Side-chain replacements in a minibinder for a Shewanella periplasmic protein

The target is the periplasmic component of an ABC-type phosphate transport system from Shewanella, or possibly one domain of it.

Target sequence: MKRLIISLIAWLLVCFPVRADDALYVVVNTTNGIENLSHHEVVDIFMGRDRTFPDGNKVTVFDNSSDTETRALFYRQLVNRSLAQVSSYWARLQFSARVTQPREIGQRQALLELMNSTPSGITFVKSTELDPALKVVYKFDP

Starting minibinder, 66 residues: SMGQLVIDYLEERQEELRENGTEEERREFDRLFEEVKRLMAEGRYGEAREVYKEIIRKFPDPDKDI

Predicted starting complex, target first:
Amino acid sequence: MKRLIISLIAWLLVCFPVRADDALYVVVNTTNGIENLSHHEVVDIFMGRDRTFPDGNKVTVFDNSSDTETRALFYRQLVNRSLAQVSSYWARLQFSARVTQPREIGQRQALLELMNSTPSGITFVKSTELDPALKVVYKFDP
Amino acid sequence: SMGQLVIDYLEERQEELRENGTEEERREFDRLFEEVKRLMAEGRYGEAREVYKEIIRKFPDPDKDI
Repeated sequence: MKRLIISLIAWLLVCFPVRADDALYVVVNTTNGIENLSHHEVVDIFMGRDRTFPDGNKVTVFDNSSDTETRALFYRQLVNRSLAQVSSYWARLQFSARVTQPREIGQRQALLELMNSTPSGITFVKSTELDPALKVVYKFDP
Repeated sequence: SMGQLVIDYLEERQEELRENGTEEERREFDRLFEEVKRLMAEGRYGEAREVYKEIIRKFPDPDKDI
């Protein structure tokens, strides 16, 4: 009986996944003077309402499309919209000639190279994409 | 395409106004939307843009304006 109970507990421990940190991060080039952004400042930057950081310096947004699931989660958490709704939003703004959509970067390595070479750059990454050349300025709750 | 996504959006708004709009609102929206469609079909995209802006001004959509 004791041996059976010990085996059952060990089986349950193996079957329970270790909780992973799935947090999304908004990051800038590490040389950027911005240290923190509020949620509404991130919204204004990524949705084309602001073309500058709060300090008045130019912002260059890279939309991370290297992983569709990560991108869908980002816009759900940022503005509560599906990727189809985000596409409709940008189509409407661009049709009215108000703003242009941020450049989508579909390759992880290319995104990192652009961020490293672009002091004004901002994007989002998941925890496994964090890099010493990137500085976290906002974290979404998991 | 961008043009089709705009048309799809305006179709959704038209349906919402059929459900929740006054007869005057529906009539005015329908007139402007038909003009957008006609101008886009004729390749007159600059004129279509100006009519679209009038639709957005007269019929704001705060739930979809982020």

The site centres on a target helix bearing Y89, A91, R92, Q94, F95 and S96, with M47, R49, V79 and R81 nearby. At the start, the binder meets the A91 to S96 stretch through M2, L5, V6 and Y9 on helix 1, M40 on helix 2, and its own R49, Y52 and K53 on helix 3. Its C-terminal loop adds contacts through D63, D65 and I66.

All structures and binding effects here are computed and would need testing by experiment. Each round is compared with the working design, the best variant up to that point, and every replacement is in the binder.

1. L5Y makes predicted binding much weaker. L5, on helix 1, lies against target A91, whereas the tyrosine variant has no reliable modelled pose. A small alanine lets a neighbouring helix approach closely, so there is probably room for leucine but not for a long, rigid aromatic side chain. The starting sequence remains the working design.

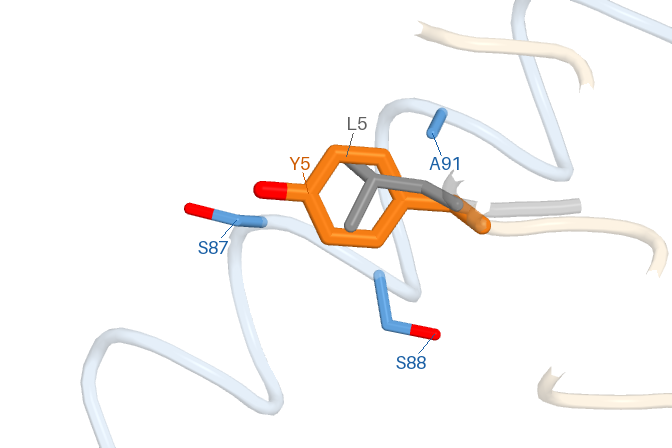
L5Y, with the old side chain in gray, the new one in orange and target S87, S88 and A91 in blue. In every panel, a dashed line is a polar contact in that particular model; only those that persist from model to model count as bonds in the text.

2. The Y9F/A48L variant is far less likely to bind, by the model. Beforehand, Y9 on helix 1 rests against target R92, and A48 on helix 3 just grazes target F95. Afterwards the binder cannot be placed with confidence. Leucine may crowd a space that suits alanine, but this round cannot separate that from the loss of the tyrosine hydroxyl. The pair is dropped.

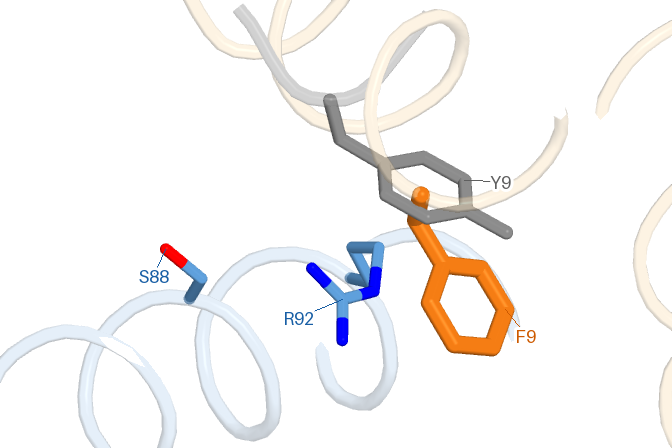
Y9F beside target S88 and R92.

3. With Y9D/Y52W, predicted binding is much weaker. Both original tyrosines contact target R92, and Y52 on helix 3 also meets target F95 and S96. The variant gives no dependable pose. Aspartate could pair with arginine but gives up the ring's broad surface, while tryptophan may be too large for its position. Either could be responsible, and neither is kept.

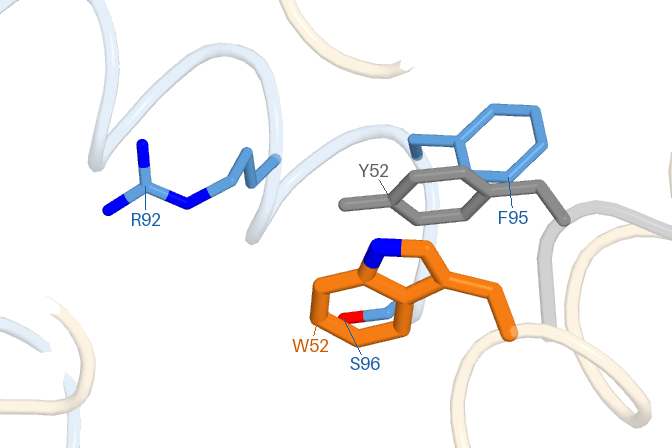
Y52W with target R92, F95 and S96.

4. R49Y is predicted to bind far more weakly. Binder R49, on helix 3, lies along target F95 and S96 and hydrogen bonds to the F95 backbone. With tyrosine there, the docking becomes uncertain. Arginine has hydrogen-bond donors at the end of a flexible chain, and a stiff phenol probably cannot supply the same combination of packing and reach. Arginine stays.

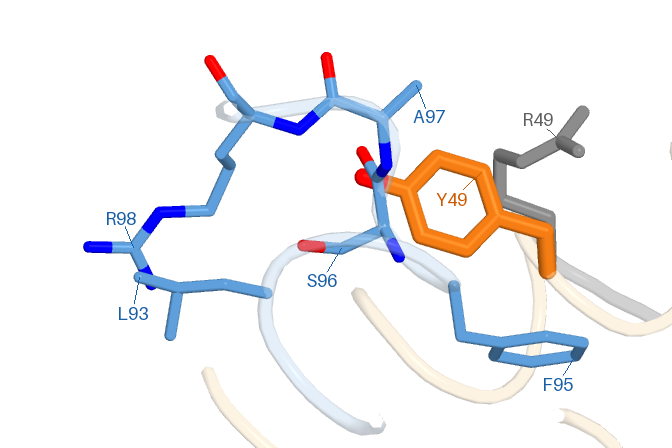
R49Y laid onto the earlier design's pose, near target L93, F95, S96, A97 and R98.

5. I66E weakens predicted binding. The binder's last residue, I66, nestles among target M47, V79, R81 and Y89 and makes a backbone hydrogen bond to target R49. No trustworthy pose emerges for glutamate. Although the nearby arginines might seem to invite an acid, the side chain itself appears to occupy a largely nonpolar patch, where shielding a charge from water would be costly. Isoleucine is retained.

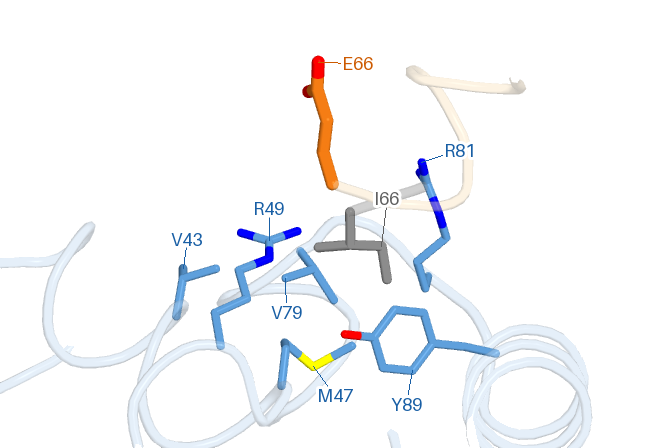
I66E among target V43, M47, R49, V79, R81 and Y89.

6. For Y9F/Y52F, predicted binding is stronger. Both rings keep their target partners without the hydroxyls: R92 for F9, and R92, F95 and S96 for F52. The binder's loop contacts also shift. D61 gains a salt bridge to target R92, and D63 trades its backbone hydrogen bond to target R81 for salt bridges with R81 and R92. Binder D65 loses its bridge to R92, and I66 loses contact with target M47. Less polar rings may let R92 settle into a better arrangement with the loop, though this round cannot assign the gain to either replacement. The pair enters the working design.

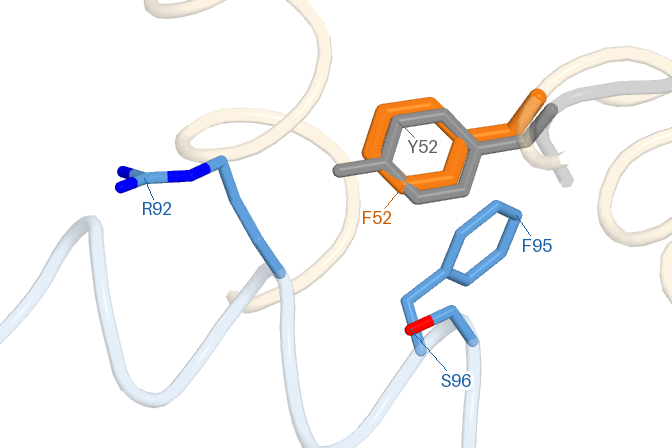
Y52F against target R92, F95 and S96.

7. F9Y leaves the binder much less likely to bind, by the model. F9 lies against target R92, and restoring the hydroxyl leaves no well-defined complex. This isolates position 9: at least alongside binder F52, phenylalanine is strongly preferred. The hydroxyl may crowd the contact or become buried without a hydrogen-bond partner. The working design keeps F9.

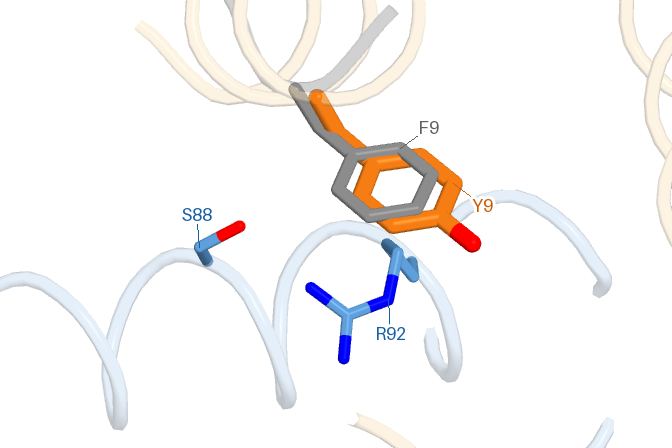
F9Y next to target S88 and R92.

8. M40Y/D61E gives far weaker predicted binding. In the working design, M40 on helix 2 only brushes target F95, while D61 in the loop forms a salt bridge with target R92. The variant's placement is too uncertain to read contacts from. Tyrosine adds rigid bulk, and glutamate keeps the charge but extends it by one carbon, so either might upset the fit. Both are set aside.

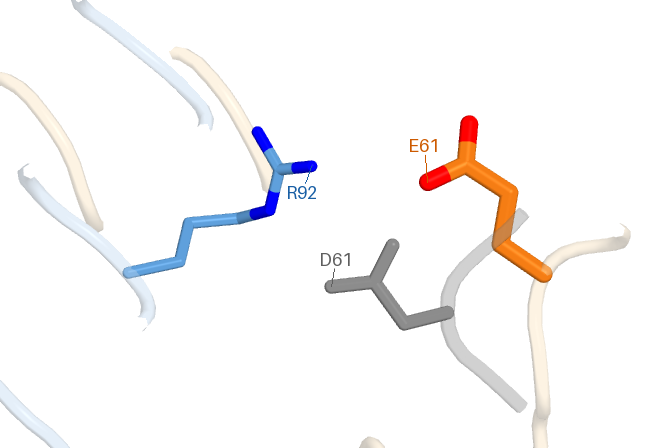
D61E overlaid on the earlier design's pose, with target R92.

9. The K53L/I66W variant is predicted to bind much more weakly. K53 on helix 3 has only a marginal contact with target S96, whereas I66 sits against target V79, R81 and Y89 and has its backbone hydrogen bond to target R49. The model finds no convincing pose after the change. Tryptophan may be too bulky for the patch, though losing the lysine could also matter. The working design is unchanged.

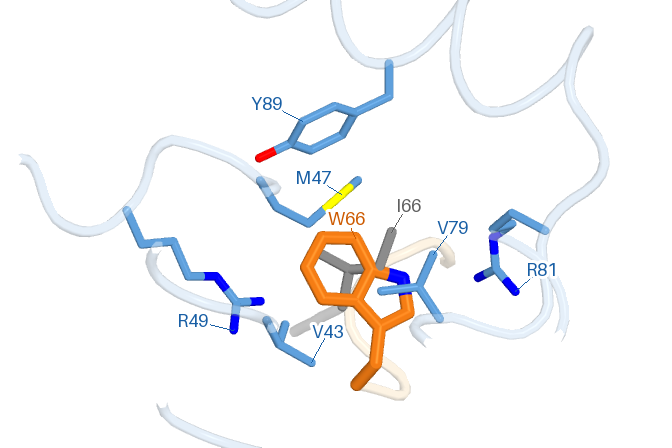
I66W surrounded by target V43, M47, R49, V79, R81 and Y89.

10. M2I strengthens predicted binding. Near the start of helix 1, both methionine and isoleucine touch target A91, Q94 and F95, so the contacts alone do not explain the gain. One possibility is that the less flexible isoleucine covers the same surface while giving up less freedom of motion. I2 is carried forward.

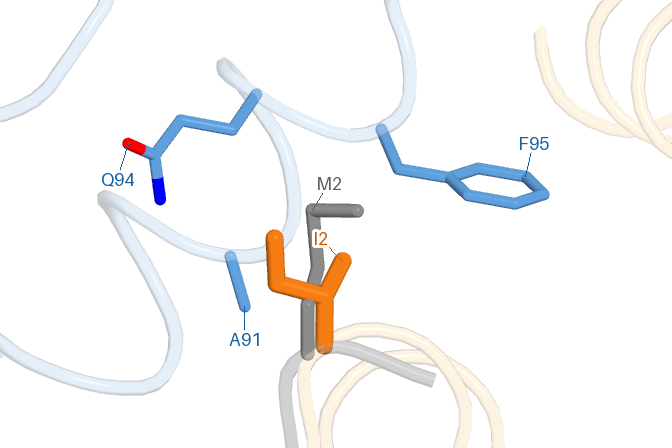
M2I facing target A91, Q94 and F95.

11. After V6I, the design is far less likely to bind, by the model. V6 on helix 1 fits against target A91 and F95, and the isoleucine variant cannot be docked reliably. The replacement adds just one carbon and remains nonpolar, which suggests that space is tight here in this version of the interface. Valine stays.

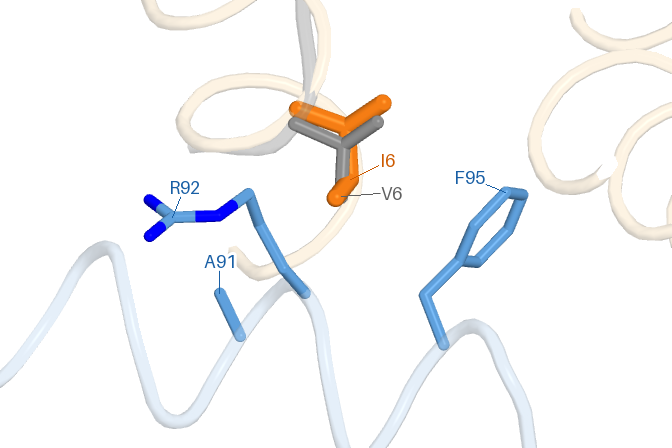
V6I near target A91, R92 and F95.

12. Y45V/F52Y is predicted to bind more tightly. Both positions are on helix 3. Y45 has no consistent target contact, and V45 lightly touches target F95. F52 at this stage contacts target R92 and F95, and Y52 reaches S96 as well. Binder V6 also picks up target R92. The smaller residue at 45 may let the helices settle differently, or the longer side chain at 52 may cover the site better, but their shares are unresolved. Both join the working design.

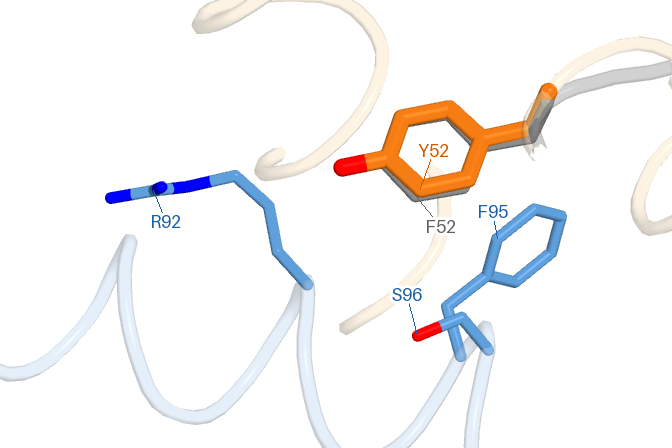
F52Y alongside target R92, F95 and S96.

13. V45M leaves predicted binding about the same. Valine's faint contact with target F95 disappears, and methionine forms no lasting contact of its own. That touch therefore seems to contribute little, as expected of a position at the rim of the interface. The working design keeps V45.

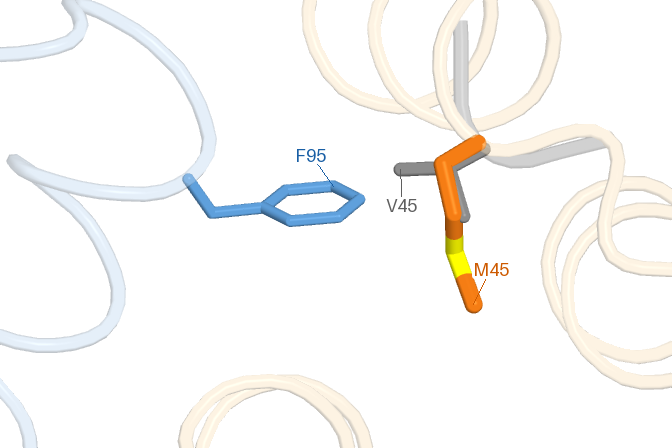
V45M with target F95.

14. With V6I/F9Y, predicted binding is weaker. I6 keeps valine's contacts with target R92 and F95 and adds A91, while Y9 still lies against target R92. Binder D63 gains a backbone hydrogen bond to target R81. However, target R92 loses both its packing with Y52 and its salt bridge with D61, and binder R49 loses target S96. The larger helix 1 side chains may displace contacts elsewhere. Each replacement alone causes a larger predicted loss in an earlier working design (rounds 7 and 11), so the cost appears to depend on context. Neither is adopted.

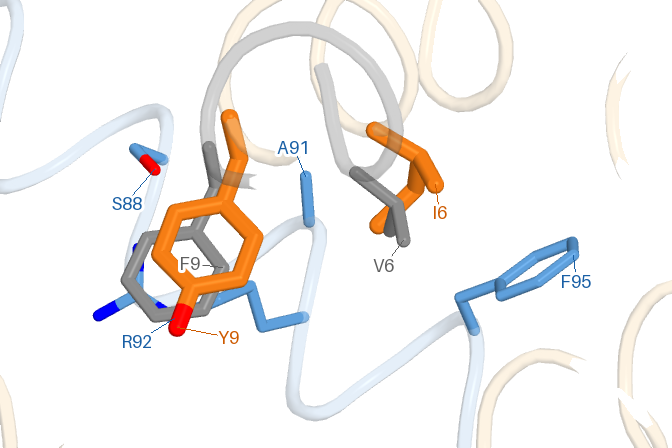
V6I/F9Y with target S88, A91, R92 and F95.

15. A48Y/I66E makes binding much less likely, by the model. A48 skims target F95, and I66 lies among target M47, V79, R81 and Y89, with a backbone hydrogen bond to target R49. The variant has no credible pose. I66E is already unfavorable alone in round 5. Tyrosine at 48 may add crowding, as leucine may in round 2, but neither is tested separately. The working design stands.

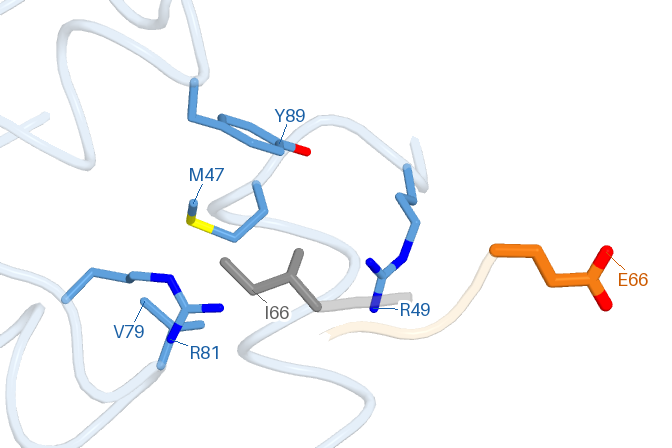
I66E placed on the earlier design's pose, among target M47, R49, V79, R81 and Y89.

16. For I2E/K58L, predicted binding is essentially unchanged. E2 keeps isoleucine's contacts with target A91, Q94 and F95 and adds a hydrogen bond to the F95 backbone. Position 58, on helix 3, makes no persistent target contact as either lysine or leucine. The new bond may be offset by the cost of partly burying glutamate, or the two replacements may cancel. The pair is not carried forward.

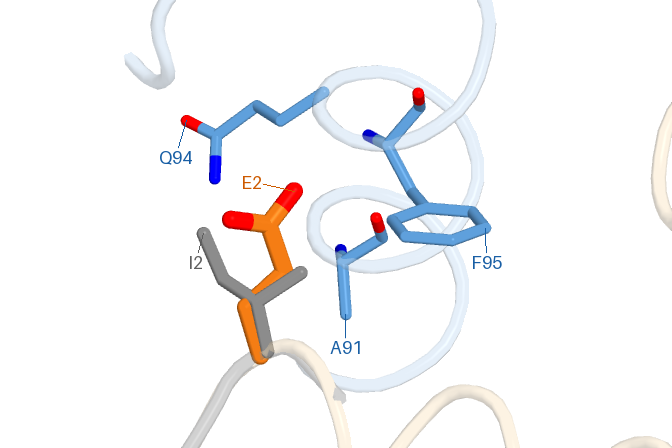
I2E beside target A91, Q94 and F95.

The best design overall is the working design from round 12. It differs from the start by M2I/Y9F/Y45V, with position 52 back at tyrosine. Its predicted binding is far stronger than that of the start, and its interface is modelled with confidence.

Final sequence: SIGQLVIDFLEERQEELRENGTEEERREFDRLFEEVKRLMAEGRVGEAREVYKEIIRKFPDPDKDI

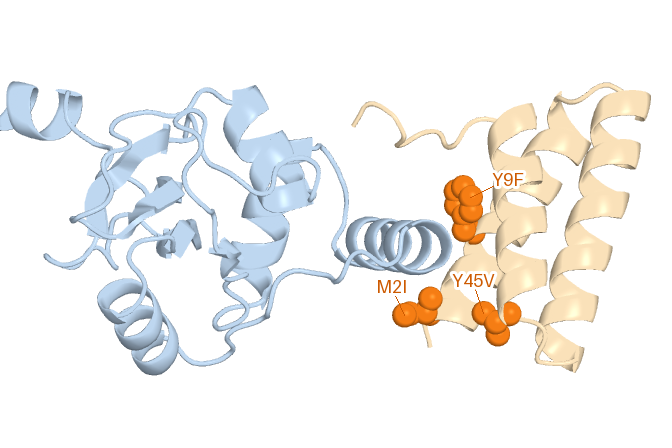
The whole final complex, with the target in pale blue, the binder in pale orange and the side chains that differ from the start as orange spheres.

The predictions favor a close, mostly nonpolar fit around target A91, R92 and F95. On binder helix 1, that means leucine at 5, valine at 6 and phenylalanine at 9. Isoleucine is preferred to methionine at 2, where glutamate also appears tolerable alongside K58L. Binder M40 and K53 border target F95 and S96, respectively. Helix 3 does best with arginine at 49 to reach the target F95 backbone and an aromatic ring at 52, where phenylalanine and tyrosine each appear in an improved design. Position 45 accepts valine or methionine.

In the binder's loop, the favored arrangement has D61 and D63 paired with target R92, D63 also paired with target R81, and isoleucine at 66 against target M47, V79 and Y89. The predictions argue against tyrosine at binder positions 5, 9 or 49, isoleucine at 6 and glutamate at 66. Larger residues at 48, tryptophan at 52 or 66, and Y9D, M40Y, K53L and D61E also call for caution, although the evidence against them comes only from paired replacements.